Nanobody substitutions against a DUF3850 domain-containing protein

A glutamate near the N-terminus stood out at the binding site, a negative charge beside a hydrophobic patch of valine, isoleucine and leucine on the target's strands. The target was a DUF3850 domain-containing protein from Bacillota, and the binder was a nanobody. All structures and binding effects described here were computed, and none was measured.

Target sequence: MKEHSLKLRQPYYADVESGKKTFEIRKADRNYEVGDVLILEEVECANDLSYRFTGRNLLRRIVYITDFMQRAGYVVLGLEPYCDDYNVGSESLTTVDEVTAYDPHVDKV

Starting nanobody: QVQLQESGGGLVQAGGSLRLSCAASGRIPSNPVLAWFRQTPGKEREFVAAIRPPLGTTLYADSVKGRLTISRGNAKNTVSLQMNVLKPDDTAVYYCAASRTRNREDFAYWGQGTQVTVSS

In silico complex, binder last:
């Protein structure tokens, strides 16, 4: 399980945040695998095509990958929400090298 | 404003242990990389350890591997440093730091530091 940090422009960031956009189309310039986590970093673009990070990001898990009908070198990544197991309370004080427990701290109503 | 607050420093004998904690508050970037640095008087600030959410991947300076352990704390945006088998050379002010982006050189936010003193 790997993590990948990707820039995401504000209009598309808002669509992913709301749950409207559930996929990403990206150049396969790295080894994406099902189960990997995307960190989608919000950027605002200036008129000169520069990027500015806002400090916000979203977490998504890759659950599907296809290159069907894509330009060569591009893939479609199907995504689901990923929840960091940070606020489960006393779940663990033991150090772990990865987030292996998909924890119910997001199952609050 | 982002605020980082370290705690847990103090005086300990060589071979002893301490646990440092850091809590971030205010307008914190999402899922920040959290790290510990240390500094002795007259020297440059030295990287100690970092932990990257969401997977909790860790990175350690070679000088501390196997003795110091960085971990995520119980609360969101908290980090701990378990310090074992402490040596006089570990005496320093320990700073908590947080990233603004995922770039490992982008530690934009810093605490005021906590003193760790290891006596012979």
């Amino acid at each position: 399980m790997k993590e990948h940090s990707l820039k995401l422009r504000q209009p598309y960031y808002a669509d992913v945040e709301s749950g409207k956009k559930t996929f990403e189309i990206r150049k396969a310039d790295r080894n994406y695998e099902v189960g990997d986590v995307l960190i989608l970093e919000e950027v605002e673009c200036a008129n000169d095509l520069s990027y500015r990070f806002t400090g916000r990001n979203l977490l998504r898990r890759i659950v599907y990958i296809t290159d069907f009908m894509q330009r060569a070198g591009y893939v479609v990544l199907g995504l689901e929400p990923y929840c960091d197991d940070y606020n489960v309370g006393s779940e663990s004080l033991t150090t772990v090298d990865e987030v292996t427990a998909y924890d119910p701290h997001v199952d609050k109503v | 404003q982002v605020q980082l607050q370290e705690s847990g420093g103090g005086l300990v004998q060589a071979g002893g242990s301490l646990r440092l904690s850091c809590a971030a508050s205010g307008r914190i970037p999402s899922n920040p990389v959290l790290a510990w640095f240390r500094q002795t008087p007259g020297k440059e600030r030295e990287f100690v350890a970092a932990i990257r959410p969401p997977l909790g991947t860790t990175l350690y300076a070679d000088s501390v591997k196997g003795r110091l352990t960085i971990s995520r704390g119980n609360a969101k945006n908290t980090v701990s440093l378990q310090m074992n088998v402490l040596k006089p050379d570990d005496t320093a002010v320990y700073y908590c730091a947080a990233s603004r982006t995922r770039n490992r050189e982008d530690f934009a936010y810093w605490g005021q530091g906590t003193q760790v003193t290891v006596s012979s």

Residues were numbered sequentially along each chain, not by an antibody scheme. In the starting model, the binder's CDR1 lay along target Gly55 to Asn57, CDR2 reached from target Glu3 across Ile39 and Leu59, and CDR3 met target Glu3, Glu41 and Phe53. Each round was compared with the parent sequence, meaning the best design up to that point.

Round 1 tried Leu55→Met in the binder's CDR2, where the leucine rested against target Met1, Lys2 and Glu3. Predicted binding was weaker. The variant could not be placed reliably on the target, so a preference for a branched side chain over flexible methionine was only a guess.

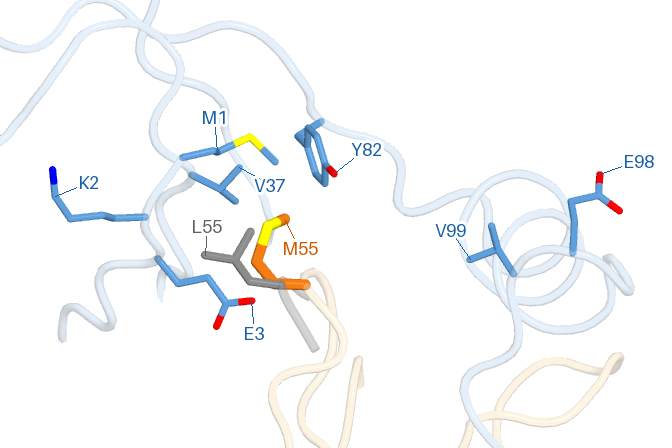
Leu55→Met near target Met1, Lys2 and Glu3, with the old side chain in gray, the new one in orange and target residues in blue. These views use one predicted model apiece and draw its polar contacts as dashes; the text goes by what most predictions agree on, which may be fewer bonds.

Round 2 combined Pro29→Glu in CDR1 with Arg102→Gln in CDR3. The proline touched target Gly55, while the arginine formed a salt bridge with target Glu3, lay against Ser5, Ile39 and Glu41, and hydrogen-bonded to Glu41 through its backbone. The pair scored below the parent sequence and gave no dependable pose. Removing a positive charge and adding a negative one may have suited this acidic surface poorly, but neither substitution was tested alone.

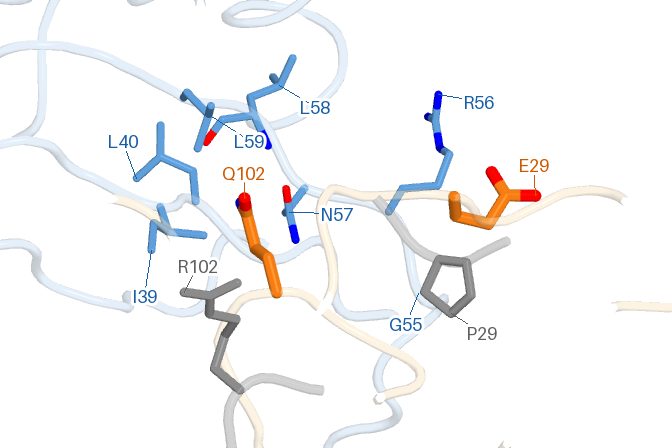
Pro29→Glu and Arg102→Gln overlaid on the parent pose, with target Ile39, Gly55 and Asn57.

In round 3, Arg52→Asn replaced a CDR2 arginine that also formed a salt bridge with target Glu3. The substitution was computed to be unfavorable. No trustworthy pose emerged, though a short, neutral asparagine presumably could not stand in for that charge pair.

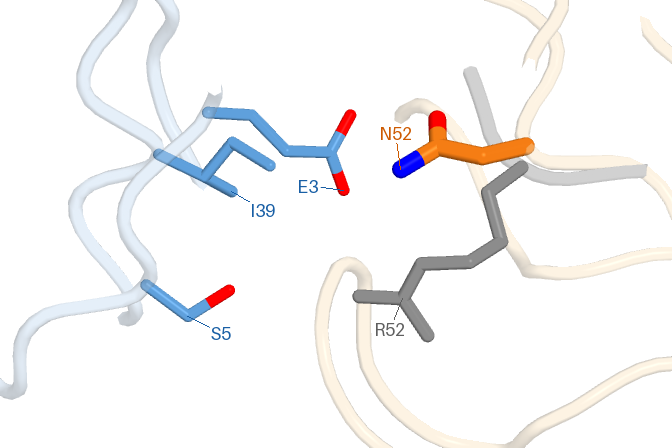
Arg52→Asn overlaid on the parent pose, with target Glu3, Ser5 and Ile39.

Round 4 made both arginines that paired with target Glu3 aromatic, through Arg52→Phe and Arg102→Trp. The variant came out behind in the prediction, and its placement was uncertain. Leaving the glutamate without a positive partner was a plausible cause, although the separate effects were unresolved.

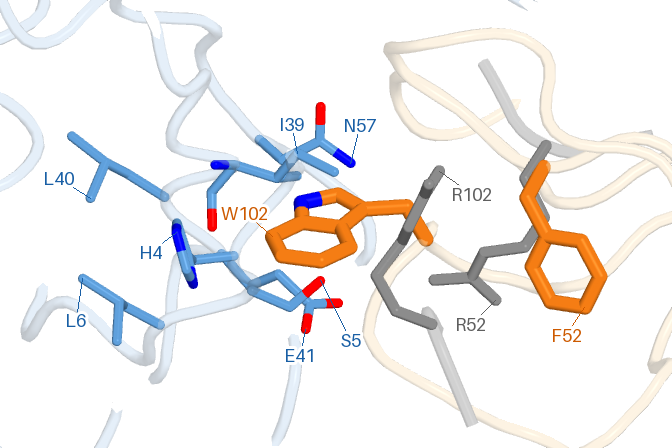
Arg52→Phe and Arg102→Trp overlaid on the parent pose, with target Ser5, Ile39 and Glu41.

Round 5 introduced Ser30→Asp in CDR1. The serine bonded backbone to backbone with target Gly55, lay against Arg56 and Asn57, and exchanged hydrogen bonds with Asn57. Predicted affinity was higher, and Asp30 entered the parent sequence. The aspartate kept those contacts, while the pose shifted and binder Arg100 lost its hydrogen bond to the backbone of target Phe53. A short carboxylate may have been a better acceptor for the backbone of target Asn57, but no new contact explained the gain.

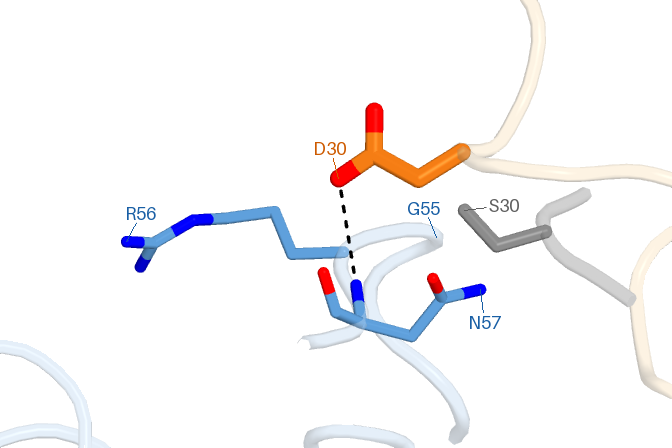
Ser30→Asp beside target Gly55, Arg56 and Asn57.

Round 6 tested Ala108→Asp at a CDR3 position with no lasting contact with the target. It scored below the parent sequence. The aspartate found no steady partner either, so the contacts left the result unexplained.

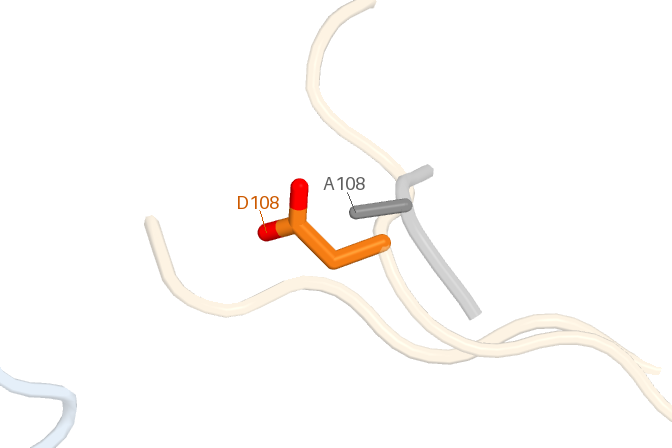
Ala108→Asp, with no target residue near enough to draw.

Ser99→Gly, in round 7, altered another CDR3 residue that lacked a steady target contact. Predicted binding was weaker. Glycine made none either, but the pose moved, separating binder Pro54 from target Tyr82 and binder Leu55 from target Met1 and Lys2. A more flexible CDR3 might have changed how the neighboring loop sat.

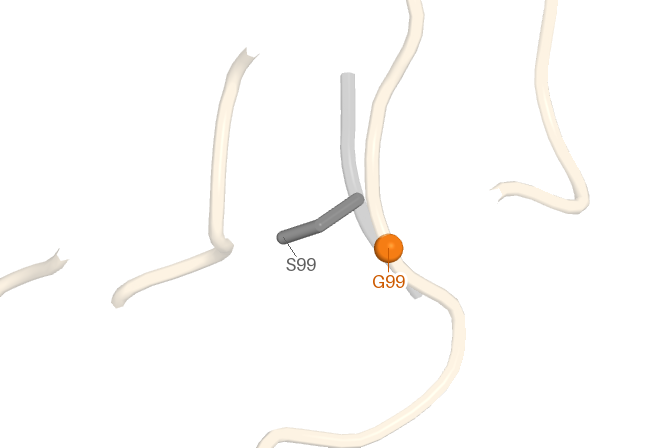
Ser99→Gly, with no target residue within drawing range.

Round 8 placed Pro29→Arg where the CDR1 proline touched target Gly55. This was computed to be unfavorable. The arginine kept that contact and added a salt bridge with target Glu41, but in the shifted pose binder Thr101 left target Phe53 and binder Arg102 lost its backbone hydrogen bond to Glu41. The new charge pair apparently did not repay those losses, or perhaps the loss of proline's rigidity.

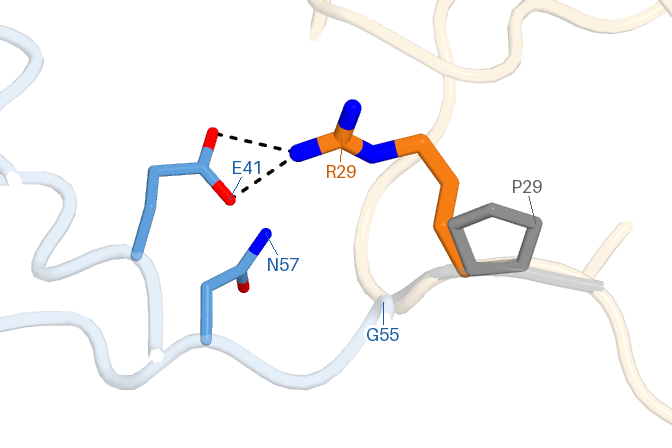
Pro29→Arg with target Glu41, Gly55 and Asn57.

In round 9, Asp30→Glu lengthened the CDR1 side chain that lay along target Gly55 to Asn57. Predicted affinity was lower, and no reliable pose was found. Since the charge was unchanged, the geometry of the carboxylate probably mattered.

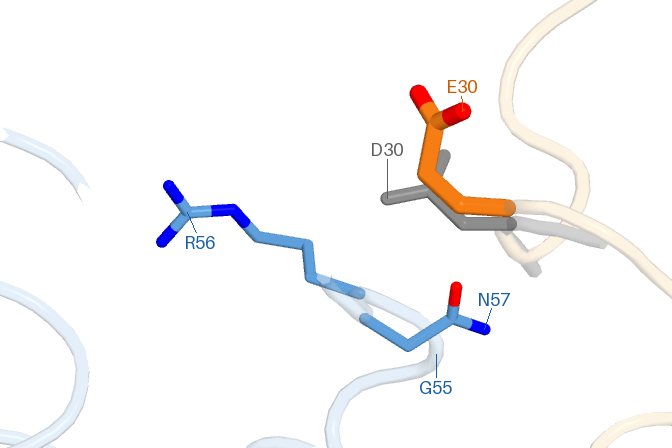
Asp30→Glu with target Gly55, Arg56 and Asn57.

Round 10 paired Pro54→Ala in CDR2 with Asn103→Asp in CDR3. The proline sat against target Ile39, Leu59, Tyr82 and Asp84, whereas the asparagine had no steady contact. The variant came out ahead in the prediction, and both substitutions were carried forward. Ala54 only grazed the target, and Asp103 remained without a partner. As the pose shifted, binder Leu55 traded target Met1 and Lys2 for Val37 and Tyr82, binder Arg52 reached target Ile39, and binder Pro29 left target Gly55. The smaller alanine may have let its neighbors settle onto the hydrophobic patch, but neither substitution could be credited alone.

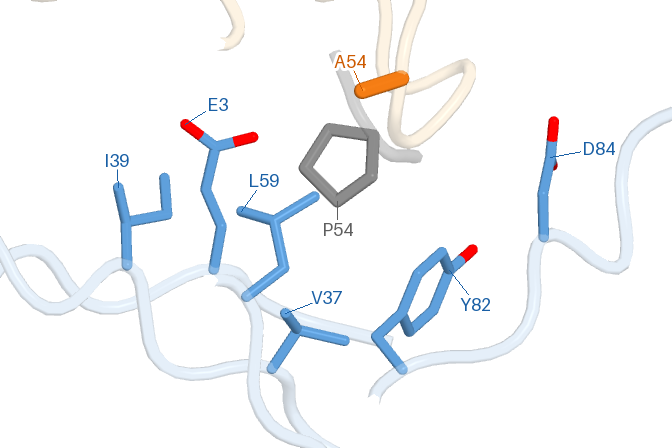
Pro54→Ala with target Ile39, Leu59, Tyr82 and Asp84.

Round 11 tried Arg102→Trp by itself. By then this CDR3 arginine merely leaned on target Glu3, without a salt bridge. Predicted binding was stronger, and Trp102 joined the parent sequence. The tryptophan hydrogen-bonded to target Glu3 and lay against both it and Val99. In the adjusted pose, binder Leu55 also reached target Leu59, and binder Thr57 met Glu3. The indole likely helped by offering a hydrogen-bond donor on a broad nonpolar surface. Unlike in round 4, binder Arg52 was still there to pair with the glutamate, although other positions had changed too.

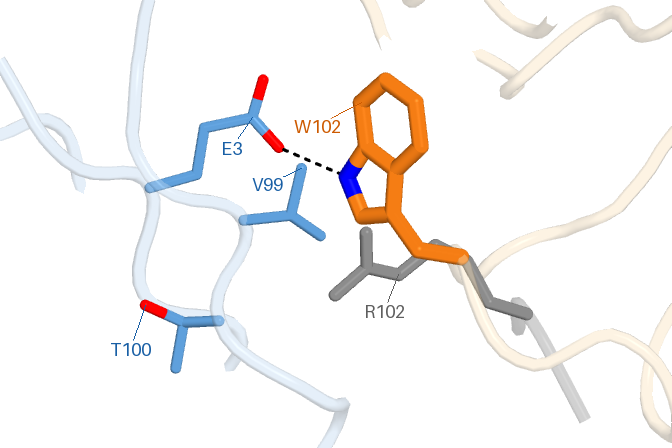
Arg102→Trp with target Glu3, Val99 and Thr100.

Round 12 reversed a CDR1 charge with Asp30→Arg, where the aspartate hydrogen-bonded to target Gly55 and Asn57 and touched Arg56. The variant scored below the parent sequence. It adopted a different pose, in which the arginine kept its own backbone bonds and reached target Gly89, but lacked the Arg56 contact and the bond to the Asn57 backbone. A long cation probably fitted poorly where an acceptor had sat beside a target arginine.

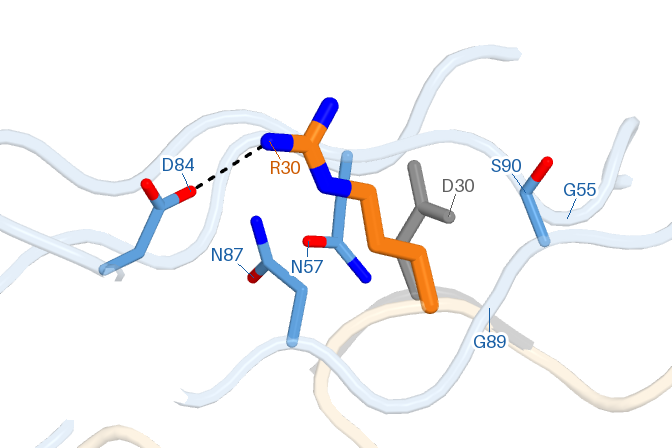
Asp30→Arg, with the parent binder overlaid on the new pose, near target Gly55, Asn57 and Gly89.

Round 13 made Leu55→Ile in CDR2, where the leucine now contacted target Glu3, Val37, Ile39, Leu59 and Tyr82. Predicted affinity was essentially unchanged, and leucine was retained. With a shift in pose, isoleucine held all of these contacts except Tyr82, suggesting that the patch accepted either branched hydrophobic residue.

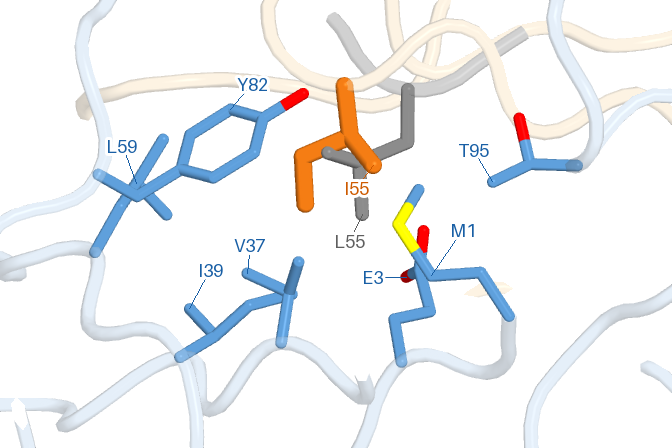
Leu55→Ile among target Glu3, Val37, Ile39, Leu59 and Tyr82.

In round 14, Arg100→Leu replaced a CDR3 arginine that by this stage formed a salt bridge with target Glu41 and rested on Phe53. It came out behind in the prediction. The pose moved, and leucine only brushed target Glu41 and Asn57, seemingly lacking both the charge and the reach of arginine.

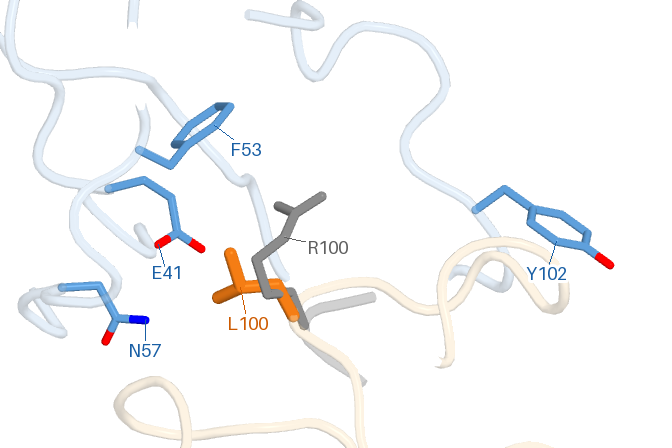
Arg100→Leu with target Glu41, Phe53 and Asn57.

Round 15 combined Asp30→Gln, at the CDR1 contact with target Gly55 to Asn57, and Asp103→Glu, at a CDR3 position with no steady partner. The pair scored about level with the parent sequence and was not kept. Gln30 reproduced the aspartate's contacts and Glu103 stayed unengaged, while a shift in pose took binder Leu55 off target Leu59. This suggested that hydrogen bonding at position 30 could work without a negative charge, unless the second substitution masked a cost.

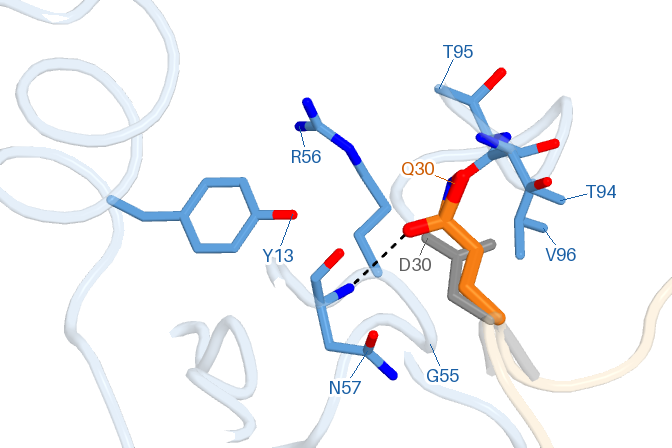
Asp30→Gln, with the parent binder overlaid on the new pose, near target Gly55, Arg56 and Asn57.

Round 16 brought together Asn31→Phe in CDR1 and Arg100→Tyr in CDR3. The asparagine hydrogen-bonded to target Asn57 and touched Leu59, and the arginine engaged target Glu41 and Phe53. Predicted binding was far weaker, with no credible pose. Lost polar pairings or crowding by the rings could have been responsible, at either position or both.

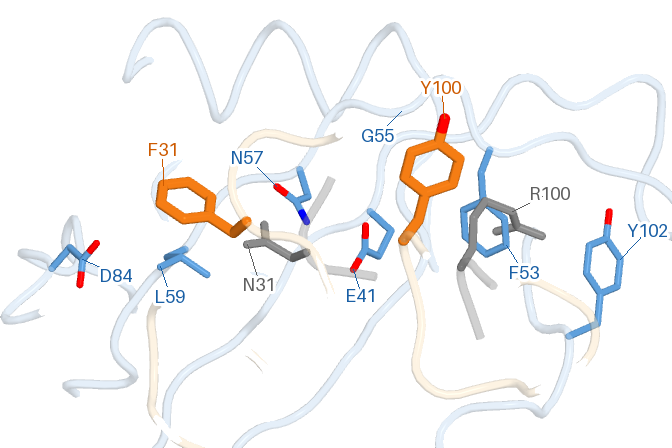
Asn31→Phe and Arg100→Tyr with target Glu41, Phe53, Asn57 and Leu59.

Round 17 joined Leu55→Arg in CDR2 to Thr101→Val in CDR3. The leucine covered the target's hydrophobic patch along with Glu3 and Tyr82, while the threonine no longer had a steady contact. The variant came out far behind in the prediction. Arg55 gained a salt bridge with target Glu3 and a backbone hydrogen bond to Tyr82 but lost Ile39 and Leu59, and Val101 barely reached target Ser5 and Glu41. The shifted pose also cost binder Asp30 its bond to the backbone of target Asn57, and binder Thr57 its contact with Glu3. A charge on the hydrophobic patch was a likely cause, though the valine's share was unknown.

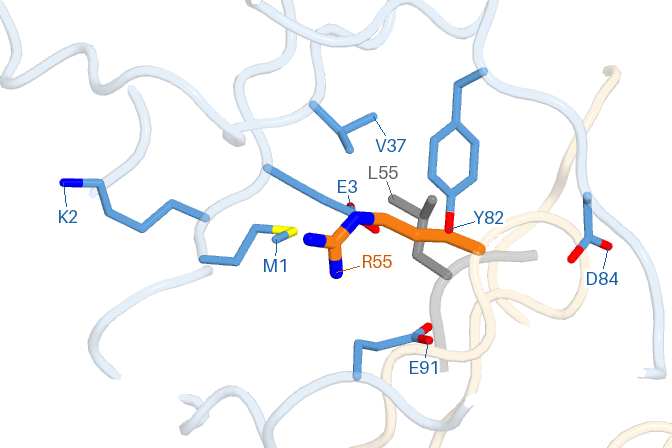
Leu55→Arg with target Glu3, Val37 and Tyr82.

The best design overall came from round 11 and carried Ser30→Asp, Pro54→Ala, Arg102→Trp and Asn103→Asp. It scored far above the starting nanobody, and its interface was predicted with confidence.

Final nanobody: QVQLQESGGGLVQAGGSLRLSCAASGRIPDNPVLAWFRQTPGKEREFVAAIRPALGTTLYADSVKGRLTISRGNAKNTVSLQMNVLKPDDTAVYYCAASRTWDREDFAYWGQGTQVTVSS

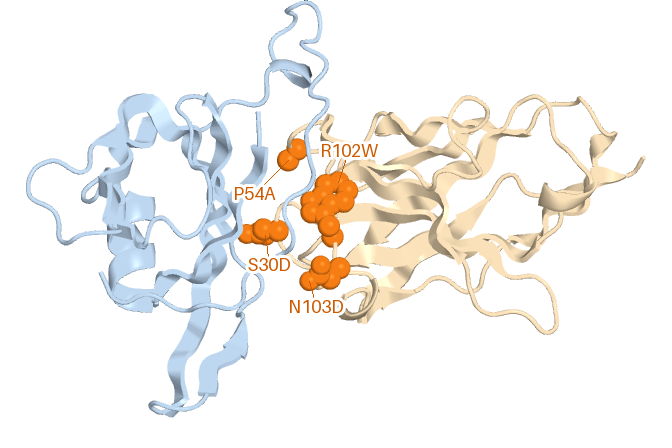
The final complex, with the target in pale blue, the binder in pale orange and side chains that differ from the start as orange spheres.

Taken together, the predictions favored a binder that surrounded target Glu3 with a positive charge from Arg52 and hydrogen bonds from Thr57 and Trp102, whose ring also reached target Val99. They favored leucine or isoleucine at binder position 55, over target Val37, Ile39 and Leu59, in a background carrying Ala54 and Asp103. At binder position 30 they preferred aspartate for the target's Gly55 to Asn57 stretch, with glutamine a possible alternative, and binder Asn31 added a hydrogen bond alongside. Binder Arg100 supplied a long positive side chain for target Glu41, and framework Arg72, which was never varied, did the same for target Asp84.

The predictions disfavored giving up the binder's salt-bridging arginines at 52 and 100, placing glutamate or arginine at 30, and putting methionine, or probably a charge, at 55. Variants that replaced binder Pro29, Ser99 or Ala108 also fell behind, although those residues had little or no contact with the target. New salt bridges were not favored when they came at the expense of existing packing and hydrogen bonds.